The surface this binder covers is a mostly greasy patch with a charged edge. It belongs to carbon monoxide dehydrogenase subunit G from Metallosphaera, and it is assembled from strand residues, the loops beside them and one helix. The binder is a 63-residue miniprotein that lays two helices across it. Every structure and every outcome below is computed by a prediction model, and no experiment has confirmed any of them.

Target sequence: MSKIGGVEKVRDNDKAMTFLSDYRNLLECIPGVRRMESGRFVVEASIGPMRVELSGEVKEHKVTGRQVTNLMEVLGPGLTLVIKTIVEVGDNELNWSADYDISGALAKALQNTIGREAERVSRQIISCTVSKINAK

Starting binder sequence: HKMTPAEKRSDLKLLRKFAPGFKAAIDAIEASGDDSAYTRAILAEYKGNYATLLESIQDVENN

A model of the two together, with the target as the first chain:
């Protein structure tokens, strides 16, 4: 199990909450995402030098006050990735964390490489999200 | 905990697909002559991954 997080600046707290309340906005920020429908999506990703097709599904997206919790499951050959993301918005900041758990035969062999890729993608999603929230 | 023969075949097929992919990438990087710090880190990571994949294959074969 790995954990990452950070604090990002947002110019408008209410706009941030509105944007984050719709999980489709987060899915649109996944690099390489395709075939988004009803919380399900397909993404082409790299595991080291190998390209793989992954299938993802949003299992939960919950808004409580100024906190958004998202649970996502991503499946590939010999790979199950479960990602829990928590975002809190306040004081013109987006305070986020993501915990992920990686399992399966391929995951056991390549855990560190898959973990680094998952972290890189998660940071890209957050960067894209913040950029869209702050756009005018 | 024991794997079924079907589970062993499925895992081995997958691992045996990925291991040569990493080996080929390692060989290509070494042949390129690229000695940058970034490339050295990628090479080291891929070598570790390749070793782990080979270990996993042996573990599944011995299970």
């Amino acid at each position: 199990m790995s954990k990452i997080g950070g604090v990002e600046k947002v110019r408008d707290n209410d706009k941030a909450m509105t944007f984050l309340s719709d999980y489709r906005n987060l899915l649109e920020c996944i690099p390489g995402v395709r075939r988004m429908e009803s919380g399900r999506f397909v993404v082409e990703a790299s595991i080291g030098p190998m390209r793989v097709e992954l299938s993802g599904e949003v299992k939960e997206h919950k808004v409580t006050g100024r906190q958004v919790t998202n649970l996502m499951e991503v499946l590939g050959p010999g790979l199950t990735l479960v990602i829990k993301t928590i975002v809190e918005v306040g004081d013109n900041e987006l305070n986020w964390s993501a915990d992920y758990d990686i399992s399966g035969a391929l995951a056991k062999a390549l855990q560190n490489t898959i973990g680094r890729e998952a972290e890189r993608v998660s940071r890209q999603i957050i960067s894209c999200t913040v950029s869209k929230i702050n756009a005018k | 905990h024991k794997m079924t023969p079907a589970e062993k075949r499925s895992d081995l097929k997958l691992l045996r697909k990925f291991a040569p992919g990493f080996k080929a990438a390692i060989d290509a990087i070494e042949a390129s002559g690229d000695d940058s710090a970034y490339t050295r880190a990628i090479l080291a990571e891929y070598k570790g991954n390749y070793a782990t994949l080979l270990e996993s294959i042996q573990d599944v074969e011995n299970n």

In the starting model, the binder's first helix points Leu14, Phe18 and Phe22 at the greasy part of the target: Ile47, Met50, Val52, Pro77, Leu106 and Leu110. Its second helix sets Tyr46 against Gly48 and Pro49, and Leu53 against Ala109 and Leu110. At the edge, binder Glu45 bonds to target Thr113 and Arg116. This design is the first baseline, and each mutant is compared with the baseline of its moment.

If p.Glu45Asp and p.Leu53Met were made together, would binding to the target suffer?

Prediction: yes, binding would suffer. Both positions are on the second helix. Asp45 keeps the salt bridge with target Arg116 but loses the hydrogen bond to Thr113, perhaps because its side chain is shorter. Met53 touches Ala109 and Leu110, just as Leu53 does. The two changes come together, so neither can be blamed alone. The baseline stays as it is.

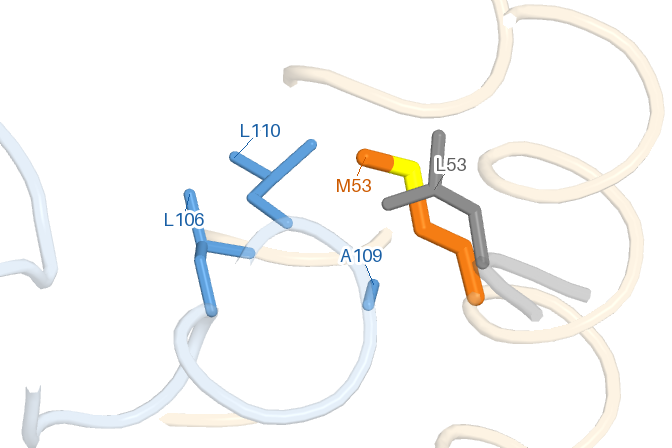
p.Leu53Met on the binder, with the old side chain gray, the new one orange and target residues Leu106, Ala109 and Leu110 blue. The close-ups each come from a single predicted structure, whose polar contacts are dashed; the text follows the consensus of the predictions, so the two can differ.

How is the thermodynamic favourability of binding affected by p.Tyr46Ile?

Prediction: it goes down, by a large margin. Tyr46, on the second helix, rests on target Gly48 and Pro49, while Ile46 reaches only Pro49. Elsewhere, Phe18 trades Ile47 for Pro77, and Leu53 loses Ala109. A likely reason is that a flat aromatic ring covers a glycine-proline stretch better than a smaller branched chain. Tyr46 stays in the baseline.

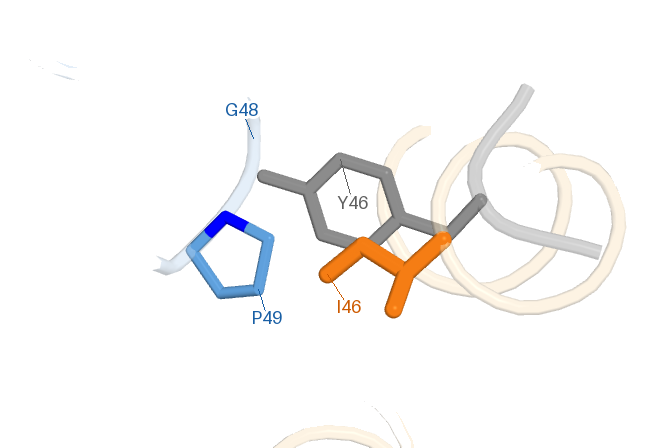
p.Tyr46Ile on the binder, beside target residues Gly48 and Pro49.

Does p.Leu53Phe improve binding to the target?

Prediction: yes. Phe53 meets the same two target residues as Leu53, Ala109 and Leu110. Around it, Leu15 gains Leu106, Phe18 gains Pro77 and Thr52 gains Lys108, while Phe18 gives up Ile47 and Asn49 gives up Leu110. The larger aromatic side chain probably fills this greasy spot more fully. The baseline now carries Phe53.

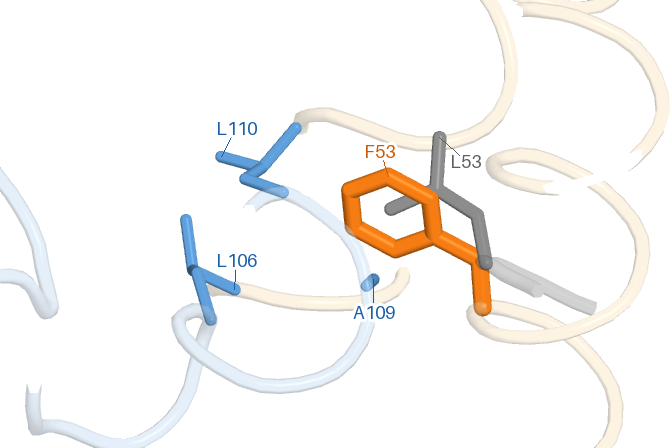
p.Leu53Phe on the binder, beside target residues Leu106, Ala109 and Leu110.

Tell me plainly whether p.Glu45Asp with p.Phe53Trp helps or harms the binder's binding.

Prediction: harms, and badly. In the baseline, Glu45 bonds to target Thr113 and Arg116, and Phe53 covers Ala109 and Leu110. The mutant's modelled placement is too uncertain for its new contacts to be read. Tryptophan may simply be too big for the space Phe53 occupies, but the shorter Asp45 arrives with it, so the blame can't be divided. Neither change is kept.

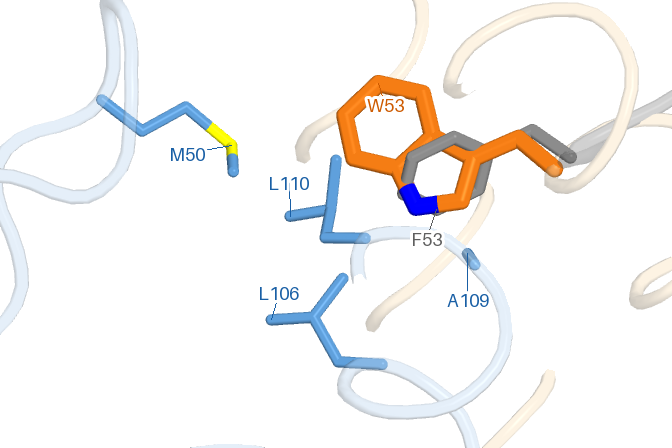
p.Phe53Trp on the binder, beside target residues Met50, Leu106, Ala109 and Leu110.

Is the p.Leu15Val variant worse at binding the target than the baseline?

Prediction: yes, it is much worse. Leu15 sits on the first helix and presses against target Leu106. Val15 all but loses that contact, and nearby Phe22 lets go of Met50. The shorter side chain probably leaves a gap where leucine filled the space. Leu15 remains.

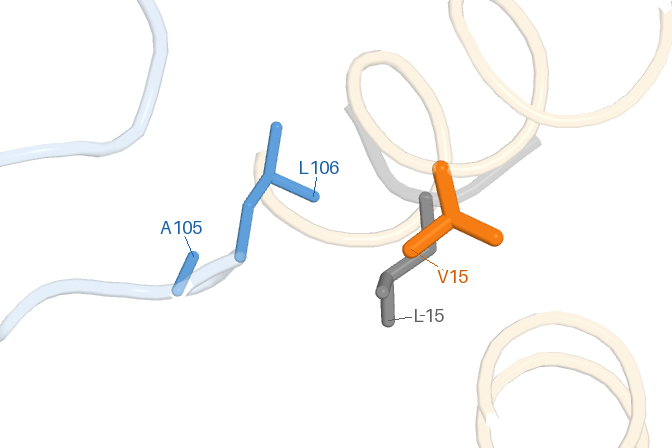
p.Leu15Val on the binder, beside target residues Ala105 and Leu106.

I only have budget for variants that improve binding. Does the mutant with p.Glu45Trp and p.Tyr46Gln qualify?

Prediction: it doesn't; binding goes down sharply. The baseline has Glu45 bonded to target Thr113 and Arg116, with Tyr46 lying on Gly48 and Pro49. The mutant has no dependable modelled placement, so its own contacts stay unknown. It does remove a negative charge facing an arginine and an aromatic ring facing a proline, and either loss could matter. The baseline is unchanged.

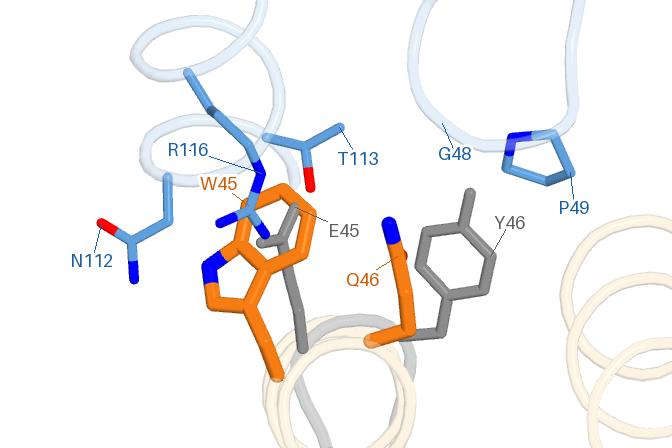
p.Glu45Trp and p.Tyr46Gln laid onto the earlier design's pose, beside target residues Gly48, Pro49, Asn112, Thr113 and Arg116.

If p.Lys17Tyr and p.Ser56Asp were made together, would binding to the target suffer?

Prediction: no, binding would actually improve. Lys17, on the first helix, has no steady partner on the target, whereas Tyr17 settles against Met50. Ser56, near the end of the second helix, only grazes Lys108, whereas Asp56 forms a salt bridge with it. Phe18 also gains Leu110. An added aromatic contact and an added pairing of opposite charges both suit their surroundings, though their shares can't be separated. Both changes join the baseline.

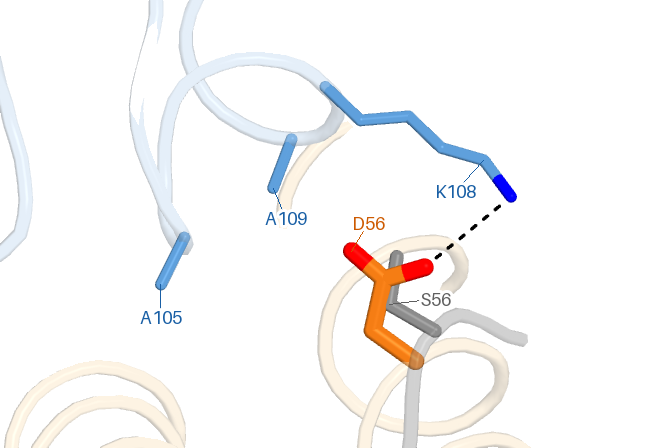
p.Ser56Asp on the binder, beside target residues Ala105, Lys108 and Ala109.

How is the thermodynamic favourability of binding affected by p.Phe53Ile?

Prediction: it goes down. Phe53 touches target Ala109 and Leu110, but Ile53 keeps only Ala109. Asn49 picks up Leu110 and Leu14 picks up Gly78, while Leu14 loses Leu106 and Phe22 loses Met50. The smaller side chain probably covers too little of the greasy surface. Phe53 stays.

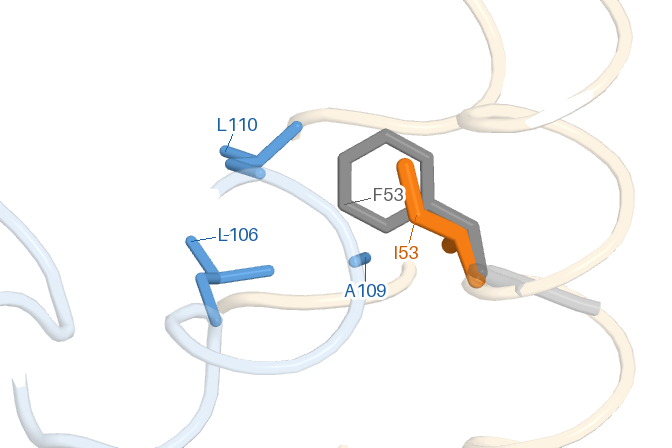
p.Phe53Ile on the binder, beside target residues Leu106, Ala109 and Leu110.

Does the pair p.Leu14Ser and p.Phe53Met improve binding to the target?

Prediction: yes. On the first helix, Leu14 gives up its greasy contacts with Pro77 and Leu106, and the Ser14 side chain instead hydrogen-bonds to the backbone of target Gly78. On the second, Met53 holds Ala109 and Leu110 and adds Leu106. Tyr17 gains Val52 and Pro77, and Phe18 gains Ile47, while Glu45 loses some packing against Thr113. Methionine's long, flexible chain may help it reach all three residues, but the gain belongs to the pair. Both changes enter the baseline.

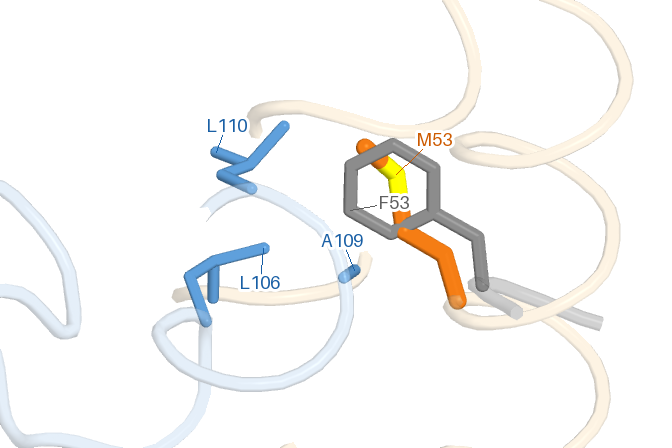
p.Phe53Met on the binder, beside target residues Leu106, Ala109 and Leu110.

Tell me plainly whether p.His1Arg with p.Ser36Ala helps or harms the binder's binding.

Prediction: neither, really. Position 1 is at the loose start of the chain and position 36 is in a loop. None of the four side chains, old or new, has a steady contact with the target, which fits the flat result. The baseline keeps His1 and Ser36.

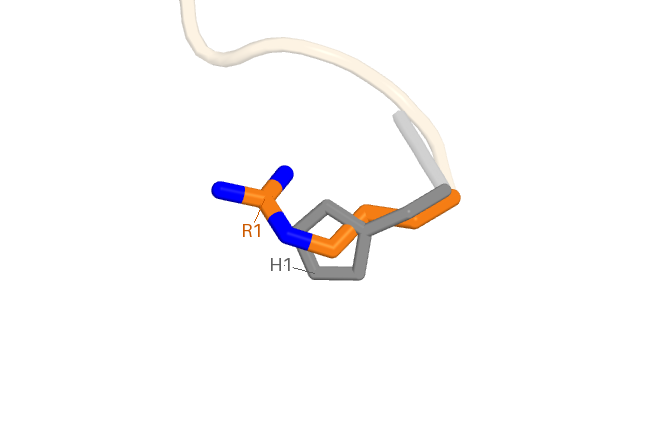
p.His1Arg on the binder, where no target residue is close enough to be drawn.

Is the p.Ala28Arg variant worse at binding the target than the baseline?

Prediction: no, it is about equivalent. Residue 28 is on the first helix, but neither alanine nor arginine there meets the target steadily. A new positive charge away from the interface probably has little to act on. Ala28 is retained.

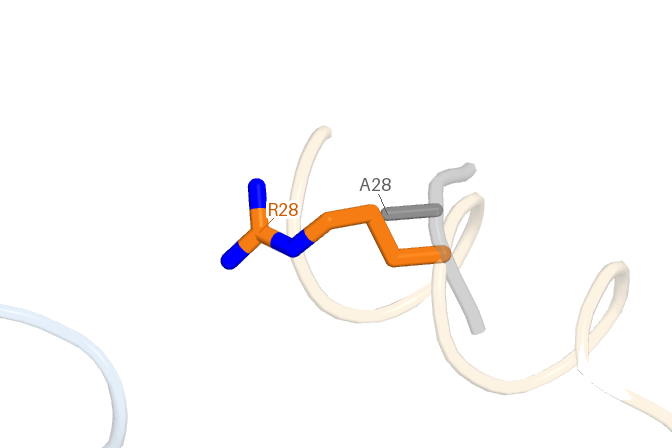
p.Ala28Arg on the binder, where no target residue is close enough to be drawn.

I only have budget for variants that improve binding. Does the mutant with p.His1Arg and p.Ala28Arg qualify?

Prediction: it doesn't; binding is flat. With both arginines present, neither finds a steady target contact, so the contacts give no reason to expect a shift. The baseline stands.

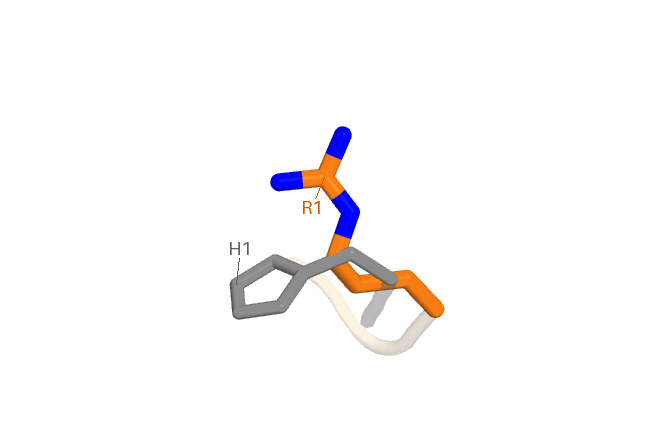
p.His1Arg on the binder, where no target residue is close enough to be drawn.

If p.Met53Arg were made, would binding to the target suffer?

Prediction: yes, binding would suffer heavily. Met53 sits among target Leu106, Ala109 and Leu110. Arg53 can't be placed reliably, so its contacts are unknown. The likely problem is a positive charge put where the neighbours are all nonpolar. Met53 stays.

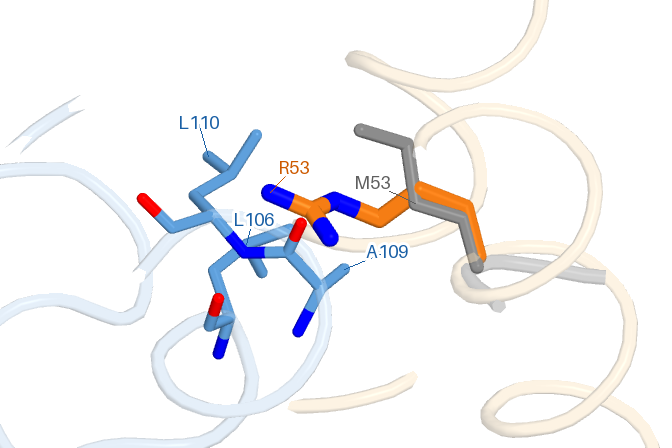
p.Met53Arg laid onto the earlier design's pose, beside target residues Leu106, Ala109 and Leu110.

How is the thermodynamic favourability of binding affected by p.Glu45Ser and p.Met53Tyr together?

Prediction: it goes down steeply. The baseline's Glu45 bonds to Thr113 and Arg116, and its Met53 covers Leu106, Ala109 and Leu110. The modelled placement of this mutant can't be trusted, so what replaces those contacts is unclear. Serine has no charge to offer Arg116, which may account for part of the drop, but Tyr53 changes at the same time. Neither change is carried forward.

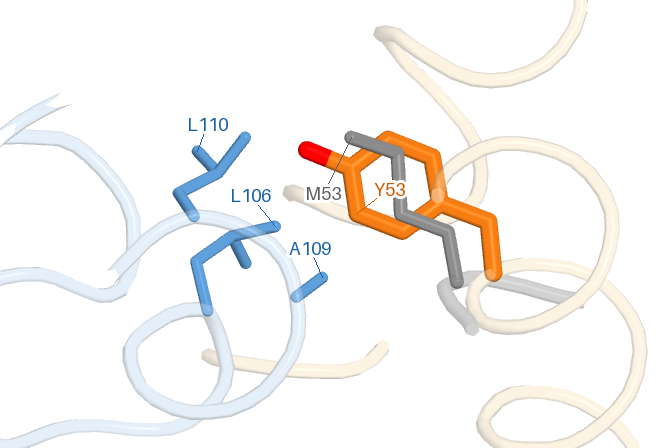
p.Met53Tyr laid onto the earlier design's pose, beside target residues Leu106, Ala109 and Leu110.

Does p.Met53Leu improve binding to the target?

Prediction: no, it makes binding worse. Leu53 keeps Ala109 but loses Leu106 and Leu110. On the first helix, Tyr17 loses Val52 and Pro77, and Phe18 loses Leu79. Leucine's shorter reach probably explains the contacts lost at position 53 itself. Met53 holds its place.

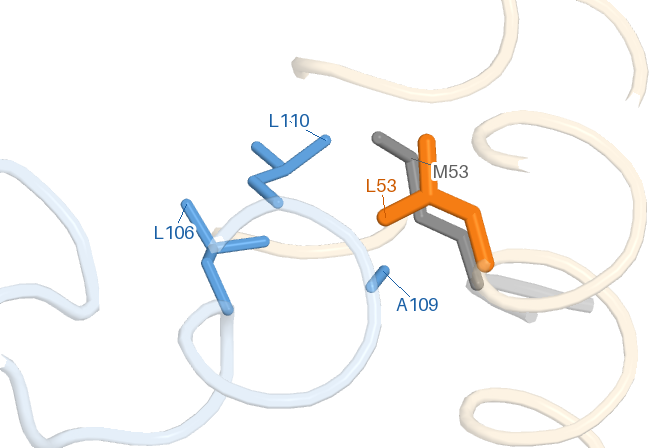
p.Met53Leu on the binder, beside target residues Leu106, Ala109 and Leu110.

Tell me plainly whether p.Ala25Asp with p.Asp56Trp helps or harms the binder's binding.

Prediction: harms, severely. Ala25, on the first helix, touches target Pro49, and Asp56 has its salt bridge with Lys108. The mutant's placement is unreliable, so no new contacts can be claimed. Tryptophan can't replace the charge that pairs with Lys108, a plausible cost, though Asp25 may add its own. The baseline is left as it was.

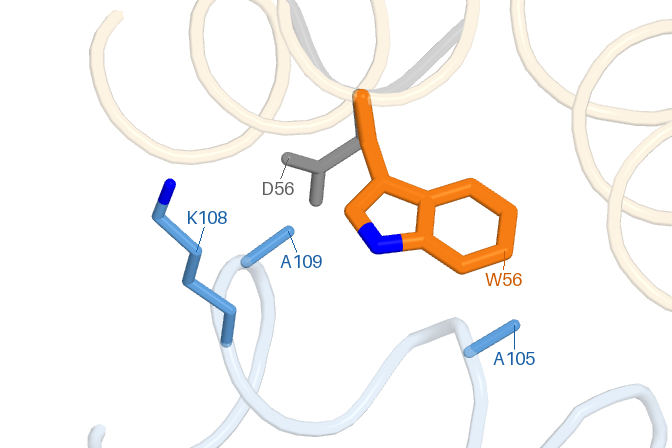
p.Asp56Trp laid onto the earlier design's pose, beside target residues Ala105, Lys108 and Ala109.

The last baseline is therefore the best design overall. It differs from the start by Ser14, Tyr17, Met53 and Asp56, and is predicted to bind far better.

Final binder sequence: HKMTPAEKRSDLKSLRYFAPGFKAAIDAIEASGDDSAYTRAILAEYKGNYATMLEDIQDVENN

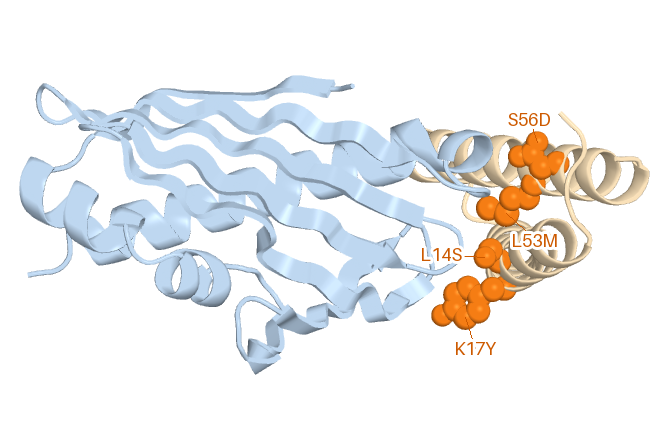
The whole final complex, with the target pale blue, the binder pale orange and the side chains that differ from the start shown as orange spheres.

What does this target want from a binder? The predictions favor a greasy core with charges at its rim. Position 53 needs a nonpolar side chain that fills the space by Ala109 and Leu110. Phenylalanine beats leucine and isoleucine there, and methionine does well alongside Ser14, while arginine is strongly disfavored. Position 15 wants leucine's full size against Leu106, and position 46 wants tyrosine's ring over Gly48 and Pro49.

At the rim, acids suit the target's basic residues. Glu45 faces Arg116 and Thr113, and every mutant that replaces it fares worse, though always with a second change aboard. Asp56 faces Lys108, and it arrives together with Tyr17, so their credit is shared. Ser14, bonded to Gly78, likewise shares its credit with Met53. Phe18 and Phe22 touch much of the greasy surface but are never varied, so their importance is inferred from contacts alone. Positions 1, 28 and 36 lie off the interface, and the changes tried there bring no predicted gain.